The target was an archaeal CBS domain-containing protein: MSNTTYVVIRYVVKMTMEQEMETRISVREIMTKEVVTAEGDMRASVAGEKMIAHNVGSLIIVEDGKPVGIVTERDMVRKIISENITPGSVTLRDLMTQPLISIRGDESLDEAARKMMRLDIRRLPVVEENKLVGIVTDTDIIAVSPGLTDILTNLIEMNRDHPPFSETKKISQGICERCDELSGTLEVIDGTSVCESCKDEIFR

The starting binder was a nanobody (VHH) of 116 residues: EVQLVESGGGLVQAGGSLGLSCSASGLIFGLLDMGWYRQAPGKQREFVARINSGGRTLYADTVKGRFTISRDNAKNTVYLQMNSLKPEDTAVYYCSSMTGNGRDYWGQGTLVTVSS

Backbone model:
Amino acid sequence: MSNTTYVVIRYVVKMTMEQEMETRISVREIMTKEVVTAEGDMRASVAGEKMIAHNVGSLIIVEDGKPVGIVTERDMVRKIISENITPGSVTLRDLMTQPLISIRGDESLDEAARKMMRLDIRRLPVVEENKLVGIVTDTDIIAVSPGLTDILTNLIEMNRDHPPFSETKKISQGICERCDELSGTLEVIDGTSVCESCKDEIFR
Amino acid sequence: EVQLVESGGGLVQAGGSLGLSCSASGLIFGLLDMGWYRQAPGKQREFVARINSGGRTLYADTVKGRFTISRDNAKNTVYLQMNSLKPEDTAVYYCSSMTGNGRDYWGQGTLVTVSS
Repeated sequence: MSNTTYVVIRYVVKMTMEQEMETRISVREIMTKEVVTAEGDMRASVAGEKMIAHNVGSLIIVEDGKPVGIVTERDMVRKIISENITPGSVTLRDLMTQPLISIRGDESLDEAARKMMRLDIRRLPVVEENKLVGIVTDTDIIAVSPGLTDILTNLIEMNRDHPPFSETKKISQGICERCDELSGTLEVIDGTSVCESCKDEIFR
Repeated sequence: EVQLVESGGGLVQAGGSLGLSCSASGLIFGLLDMGWYRQAPGKQREFVARINSGGRTLYADTVKGRFTISRDNAKNTVYLQMNSLKPEDTAVYYCSSMTGNGRDYWGQGTLVTVSS
């Protein structure tokens, strides 16, 4: 066996083993076990206080010991604030996302990442025998398994603050509105025409 | 491709009734929150009603008791039954949907005109 062939075989085996280890890690091994929960009849105003007090961006709604839904900070903004609804007038049951999409703790990180992407969700409650045992996020998976980054990057990009049909404006000549320099390559970002240097500073 | 298509708009006399429907495609309908919004001439778009994926409903105060939102997941359709219509209900009515990550989709709207 030549040295070149031996080196290639070792490299491929190493890469394969690292990939398999990452996808064999179970959700239970990385999940956050202390999940902040609430009852469905809790008012949204009280839920907001609870999110602040526990420093969490979501609550899992539990009824009769069973996890039944989820309410996020995004829900508070989109479903209450932007619609000028009094937070004390609605309950979490009125707001929650259901059915609750969950995953078992024995499932792999690969399975969790694919489920997040397929269903356009970033958080998966972990449920075993009808009991909430944890929660895992796309960020948790990326932190442990960089090999799943490509799967989850599409999910993250789809949920940035621009519309699905947003198009990059054509590059045009003009004066950069941030630095006042003449540029032959302007791009419009958030309604402001900027040059390439200012674009790089914005996205640092 | 995600599409929301409203139908059922038209002209109706004050005190009358009208039913709107909205067909959704390109999404997993059973996971969506569905809603109705309206925009009268010269005014901002306002919330009318929402039904979550589990069937719970929420109404703007101006329509409570007169309007009913419902959904048929088998037909990927949400409905708005409007009773006791008033001239103030004249508007373009928009169907909306929201995914679990809060991405919004909107229909093109259907005109409802309530004559006095």

The site combined a charged helix of the target (Arg74, Arg78, Lys79, Glu83), a stretch from Arg93 to Ile101 with accessible backbone groups, and a patch around Asp120 and Met158. The nanobody met it with all three CDR loops and with framework residues Tyr37 and Phe47. Numbering is sequential along each chain and follows no antibody scheme. None of these binders was made or assayed, so all structures and outcomes are predictions. Each candidate was built on and compared with the best design so far, called the template.

## Candidate 1: Arg56Asp and Asp104Glu

Binder Arg56, in CDR2, formed a salt bridge with target Asp94 while lying against the like-charged Arg93. Binder Asp104, in CDR3, paired with target Arg78. With Arg56Asp and Asp104Glu, the complex was predicted to be looser than the template's. No reliable pose emerged. Repulsion from target Asp94 may have contributed, but the mutations were not separated.

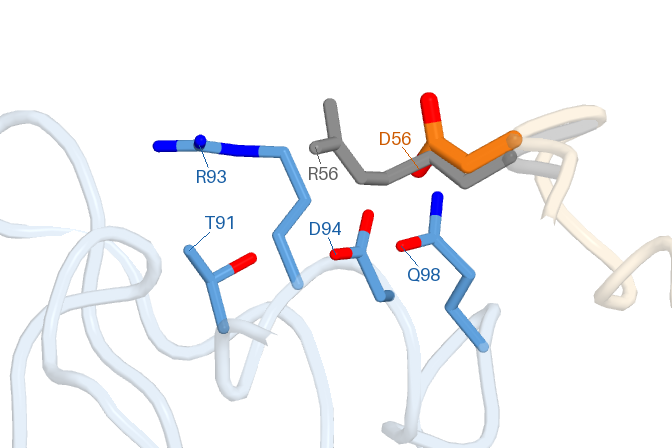
Arg56Asp is shown near target Arg93 and Asp94, with the old side chain gray, the new one orange and target residues blue. Here and below, any dashes link polar atoms that lie close in one sampled model; the discussion ignores those that don't recur across predictions.

## Candidate 2: Arg56Glu and Met98Tyr

Arg56Glu reversed the charge facing target Asp94, and Met98Tyr replaced a CDR3 methionine resting on target Arg78 and Lys79. The predicted binding call was a loss. The binder could not be placed with confidence. Either charge repulsion or a rigid ring replacing a flexible chain could have been responsible.

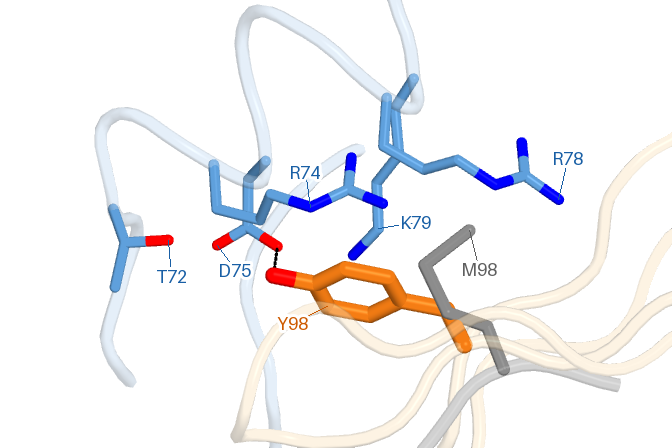
Met98Tyr is shown with target Asp75, Arg78 and Lys79.

## Candidate 3: Arg103His

Binder Arg103, in CDR3, touched target Met158 and hydrogen-bonded to its backbone. With Arg103His, the complex was expected to form about as readily, and the template stayed. Histidine made equivalent contacts with target Asn159, which suggested an even trade.

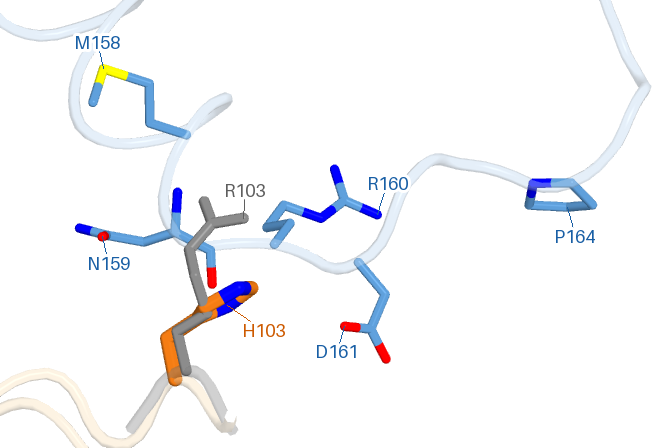
Arg103His is shown beside target Met158 and Asn159.

## Candidate 4: Ser53Ala

Binder Ser53, in CDR2, hydrogen-bonded to the backbone of target Gln98. The Ser53Ala variant performed worse than the template in the prediction. Its pose was uncertain, but alanine may have kept the bulk of a side chain without the hydroxyl's compensating bond.

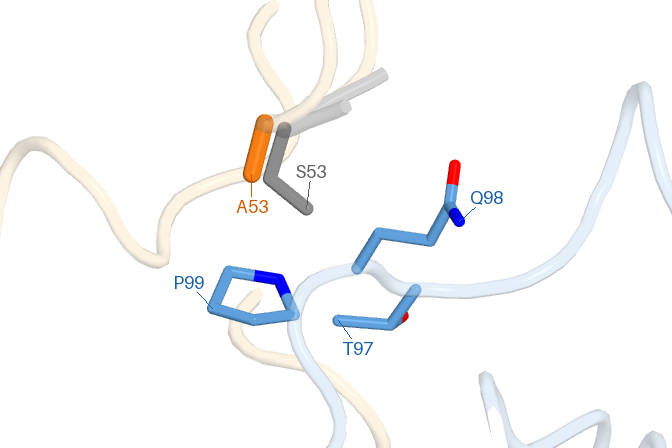
Ser53Ala is shown with target Thr97, Gln98 and Pro99.

## Candidate 5: Asp33Arg

Binder Asp33, in CDR1, formed a salt bridge with target Lys79. The complex bearing Asp33Arg was modelled as looser than the template's. No dependable pose was found. The mutation probably replaced an attraction with a bulky positive group facing target Arg78 and Lys79.

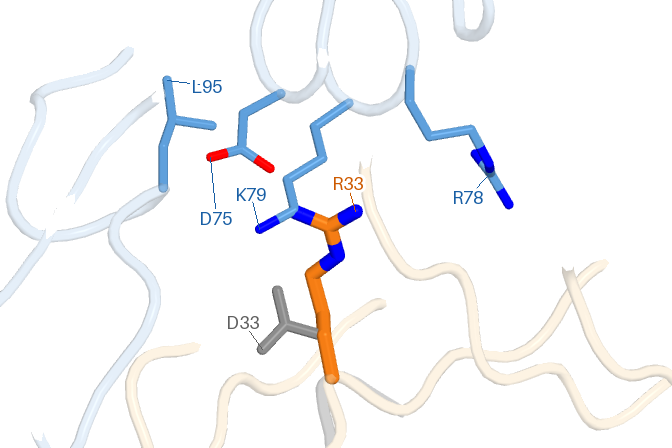
Asp33Arg is overlaid on the template's pose, near target Asp75, Arg78 and Lys79.

## Candidate 6: Arg50Trp and Arg56Gln

Binder Arg50, in CDR2, paired with target Glu83 and bonded to the backbone of Lys79, though close to the positive Arg78. Arg50Trp came with Arg56Gln, which neutralized the partner of target Asp94. The computed call was a loss of binding. The new contacts could not be established, but neither replacement could keep a salt bridge, a plausible cost.

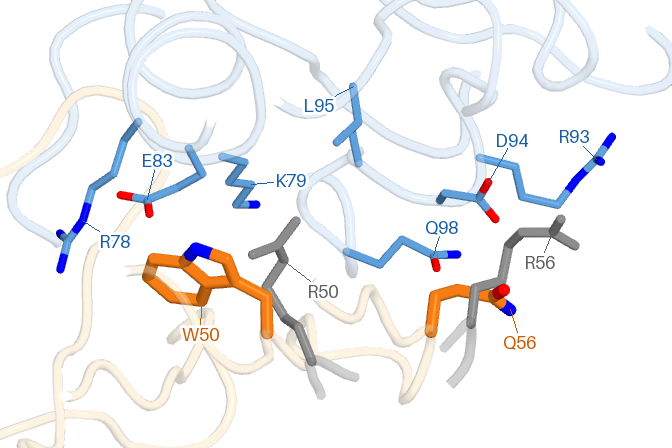
Arg50Trp and Arg56Gln are shown with target Lys79, Glu83, Arg93 and Asp94.

## Candidate 7: Asp33Leu and Arg56Ser

Asp33Leu and Arg56Ser changed the residues paired with target Lys79 and Asp94, respectively. The complex was predicted to form less readily. It had no trustworthy pose, and the removal of either charge could have accounted for the result.

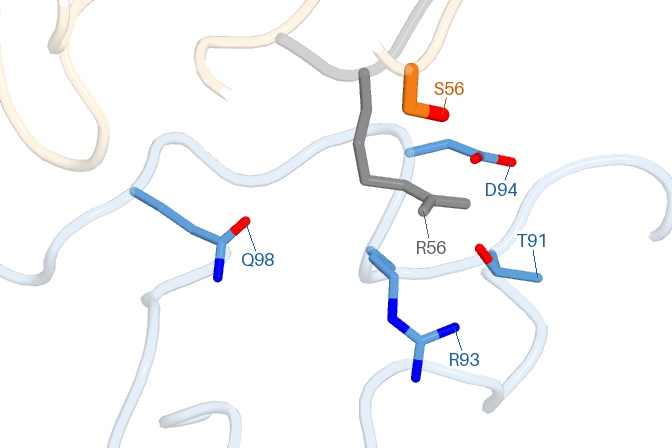
Arg56Ser is shown near target Arg93 and Asp94.

## Candidate 8: Leu58Ile

Binder Leu58, in CDR2, rested against target Val90. The Leu58Ile variant was predicted to perform better and became the template. Isoleucine lay against target Asp94, while binder Arg103 lost its packing against target Met158. Branching closer to the backbone may have fitted this surface better.

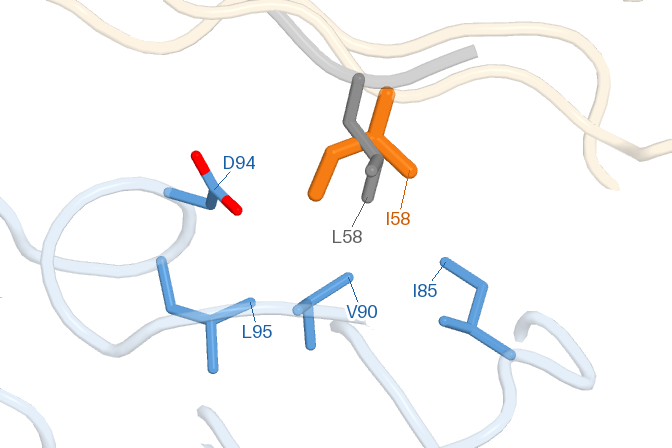
Leu58Ile is shown with target Val90, Asp94 and Leu95.

## Candidate 9: Asp33Glu and Arg56Tyr

Asp33Glu lengthened the acid paired with target Lys79, and Arg56Tyr replaced the arginine lying across target Arg93 and Asp94. The modelled complex was far looser than the template's. No pose was convincing. The bridge to target Lys79 may have needed a short acid, although the tyrosine could have shared the blame.

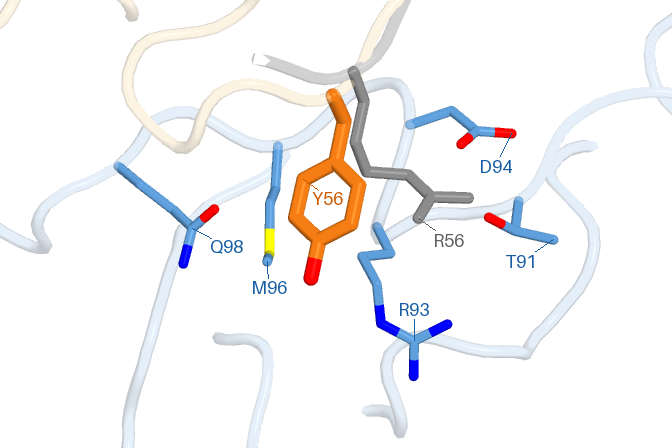
Arg56Tyr is shown with target Arg93, Asp94 and Met96.

## Candidate 10: Met98Gln

Binder Met98 lay against target Arg78 and Lys79. The predicted call for Met98Gln was a large loss of binding, and the pose was unresolved. Glutamine is similar in length but polar, so the methionine probably supplied hydrophobic contact with the carbon stems of those charged residues.

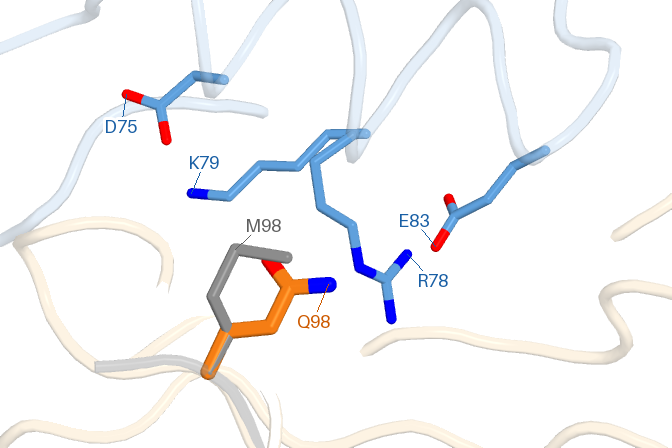
Met98Gln is overlaid on the template's pose, beside target Arg78 and Lys79.

## Candidate 11: Asp33Gln and Arg56Tyr

Asp33Gln put a neutral amide opposite target Lys79, while Arg56Tyr removed the charge paired with target Asp94. The complex was expected to form far less readily. Its geometry remained uncertain. Since glutamate had also fared badly alongside this tyrosine, lost charge at binder position 33 was unlikely to be the whole explanation.

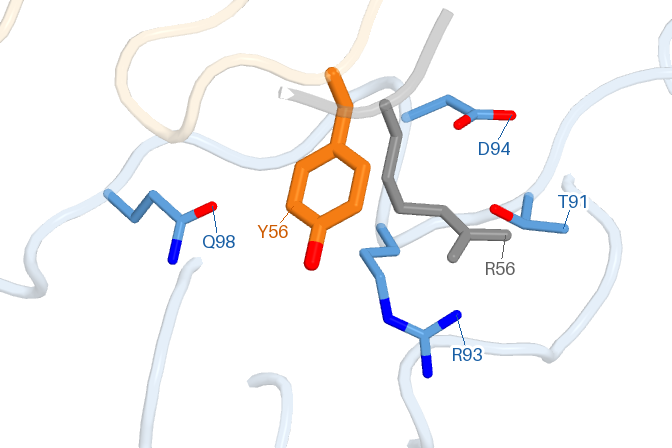
Arg56Tyr is shown near target Thr91, Arg93 and Asp94.

## Candidate 12: Arg56Tyr and Ile58Leu

Arg56Tyr came with the reversion Ile58Leu, changing two residues that touched target Asp94. This variant was computed to perform worse than the template. Tyrosine hydrogen-bonded to target Arg93, leucine returned to target Val90, and binder Arg103 lost a salt bridge with target Asp120. Giving up the Asp94 contacts may have mattered, but the reversion alone could have explained a loss.

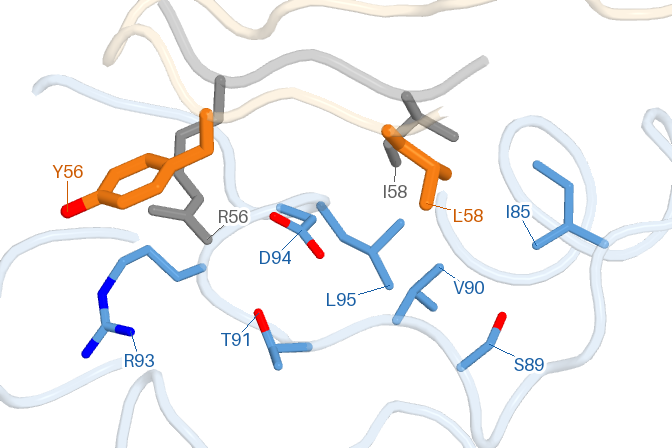
Arg56Tyr and Ile58Leu are shown with target Val90, Arg93 and Asp94.

## Candidate 13: Ser53Gly and Gly100Gln

Binder Ser53 bonded to the backbone of target Gln98, whereas Gly100, in CDR3, only grazed target Thr97. With Ser53Gly and Gly100Gln, the complex was predicted to be tighter, and both were carried forward.

Glycine held target Gln98 backbone to backbone, perhaps through an approach unavailable to alanine. The new glutamine lay against target Thr97 and Ile121 and bonded to the backbone of Pro99. Elsewhere, binder Leu31 reached target Leu119 and CDR3 gained hydrogen bonds, while binder Arg50 and Asn52 lost some. Either mutation could have driven the gain.

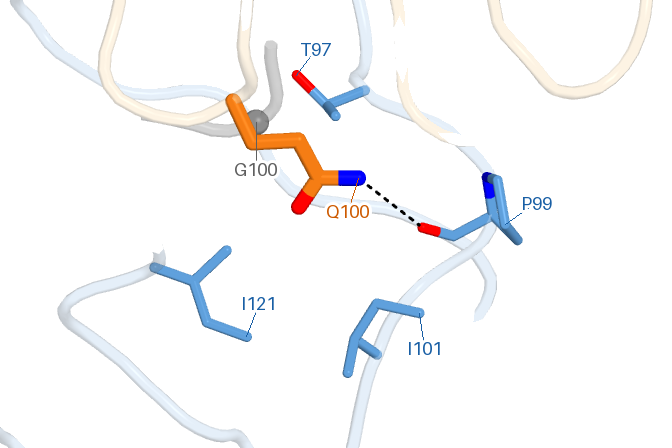
Gly100Gln is shown with target Thr97, Pro99 and Ile121.

## Candidate 14: Met34Gln and Asp104Lys

Binder Met34, in CDR1, had no consistent target contact, and Asp104 by now only brushed target Arg78. The predicted binding call for Met34Gln with Asp104Lys was a gain, and both entered the template. Lysine formed a salt bridge with target Glu83, while the glutamine still made no lasting contact. Binder Arg50 regained its bond to target Lys79, and binder Ile58 met target Leu95. The new bridge was a plausible cause, though an indirect effect of Met34Gln remained possible.

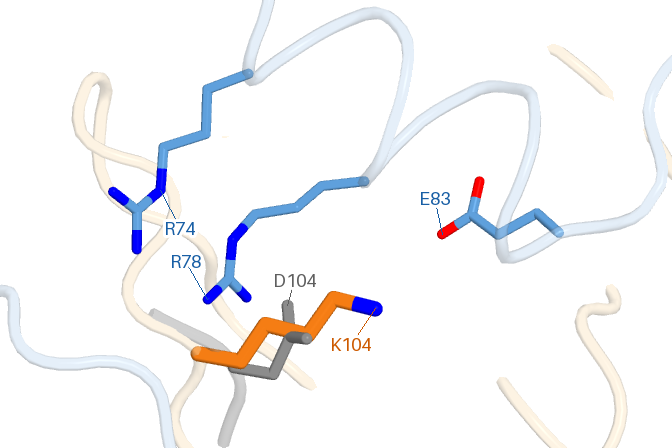
Asp104Lys is shown with target Arg74, Arg78 and Glu83.

## Candidate 15: Gly30Ser and Arg56Tyr

Binder Gly30, in CDR1, skimmed target Gln98 and Pro99. Binder Arg56 still touched target Arg93 and Asp94, now without a salt bridge. With Gly30Ser and Arg56Tyr, the complex was expected to form less readily. Serine remained peripheral, and tyrosine kept only the Arg93 contact. The pose shifted, drawing binder Ile58 off target Leu95, which may have outweighed a restored bond from binder Asn52 to target Arg93.

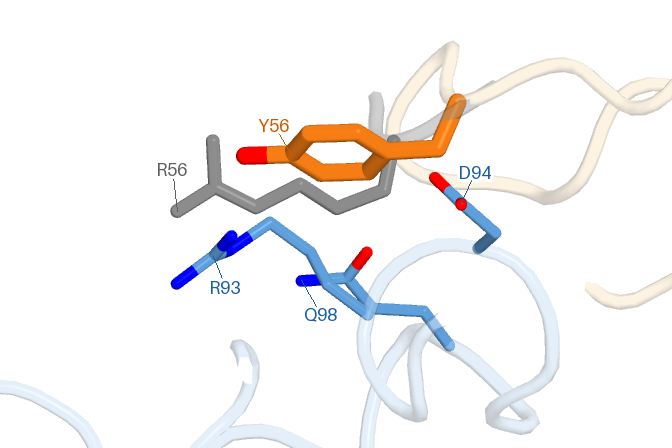
Arg56Tyr is shown with target Arg93, Asp94 and Gln98.

## Candidate 16: Asn52Trp and Arg103Leu

Binder Asn52, in CDR2, and Arg103 hydrogen-bonded to the target backbone at Met96 and Met158, respectively. The variant with Asn52Trp and Arg103Leu performed far worse than the template in the prediction. It could not be positioned reliably. Lost hydrogen bonds or crowding by tryptophan were possible causes.

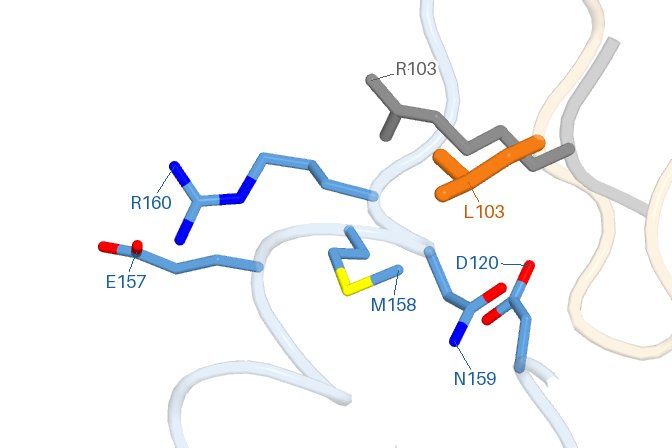
Arg103Leu is overlaid on the template's pose, near target Asp120 and Met158.

## Candidate 17: Leu31Val and Asn101Leu

Binder Leu31, in CDR1, sat against target Pro99, Ile101 and Leu119. Binder Asn101, in CDR3, touched target Asp120 and Arg122 and bonded to Asn159. With Leu31Val and Asn101Leu, the predicted complex was far looser. Valine scarcely reached its hydrophobic patch. Leucine kept the packing and a backbone bond to target Arg74 and added target Ile121, but lost the Asn159 bond. Shorter reach and lost polarity may both have contributed.

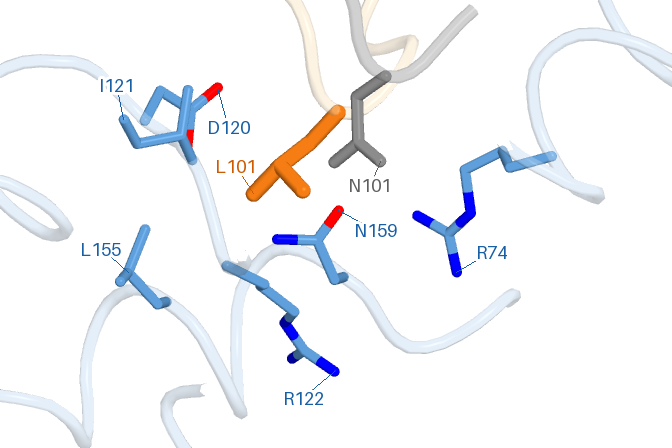
Asn101Leu is shown with target Asp120, Ile121, Arg122 and Asn159.

## Candidate 18: Gly30Ser and Leu31Ile

Gly30Ser changed the glycine skirting target Gln98 and Pro99, and Leu31Ile reshaped the side chain covering target Pro99, Ile101 and Leu119. The computed binding call was a gain, and both were kept. Isoleucine retained target Ile101 and Leu119, while serine hardly engaged the target. Binder Asn101 gained a hydrogen bond and Arg103 a salt bridge to target Asp120, at the expense of contacts with target Asn159 and the Met158 backbone. The CDR1 changes may have reseated CDR3, though neither was tried alone.

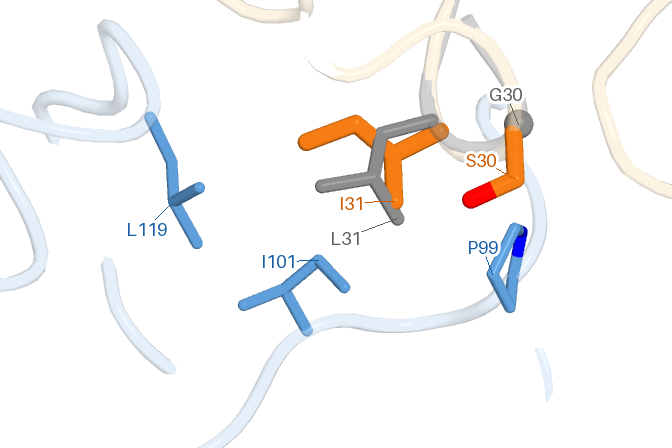
Leu31Ile and Gly30Ser are shown with target Pro99, Ile101 and Leu119.

## The resulting design and what the target favored

Candidate 18 was the best design, predicted to bind far better than the start. It carried Gly30Ser, Leu31Ile, Met34Gln, Ser53Gly, Leu58Ile, Gly100Gln and Asp104Lys.

Its sequence was: EVQLVESGGGLVQAGGSLGLSCSASGLIFSILDQGWYRQAPGKQREFVARINGGGRTIYADTVKGRFTISRDNAKNTVYLQMNSLKPEDTAVYYCSSMTQNGRKYWGQGTLVTVSS

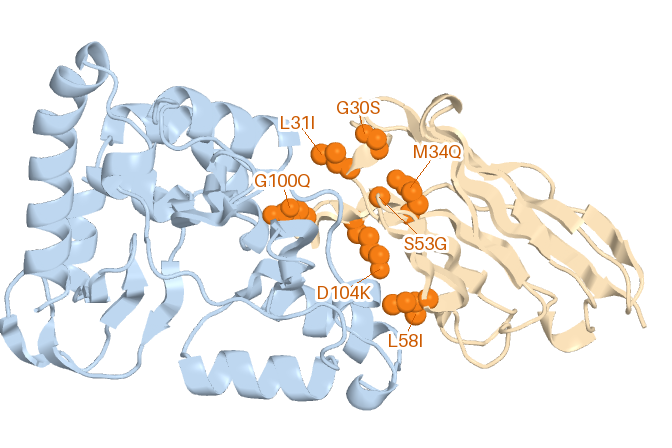
The final complex is shown with the target pale blue, the binder pale orange and side chains that differ from the start as orange spheres.

At the target's charged helix, the predictions favored complementary charges with hydrophobic support. Binder Asp33 paired with target Lys79, binder Arg50 paired with target Glu83 alongside framework Tyr37 and Phe47, and binder Met98 covered target Arg78 and Lys79. Binder Lys104 arrived with a gain, but its salt bridge was not among the final contacts.

Along the target's exposed backbone, the favored binder residues were small or polar: Asn52, Gly53 and Gly54. Isoleucine suited binder position 58, against target Asp94 and Leu95, and position 31, against target Ile101 and Leu119. In CDR3, polar Thr99 and Asn101 and positive Arg103 converged on target Asp120, while binder Gln100 reached target Thr97 and Ile121.

The predictions argued most directly against arginine at binder position 33, alanine at 53 and glutamine at 98, each tried alone. They also favored keeping binder Arg56, since every candidate replacing it lost ground, although always with a second mutation. On similarly paired evidence, they discouraged tryptophan at binder position 50 or 52, valine at 31, and leucine at 101 or 103.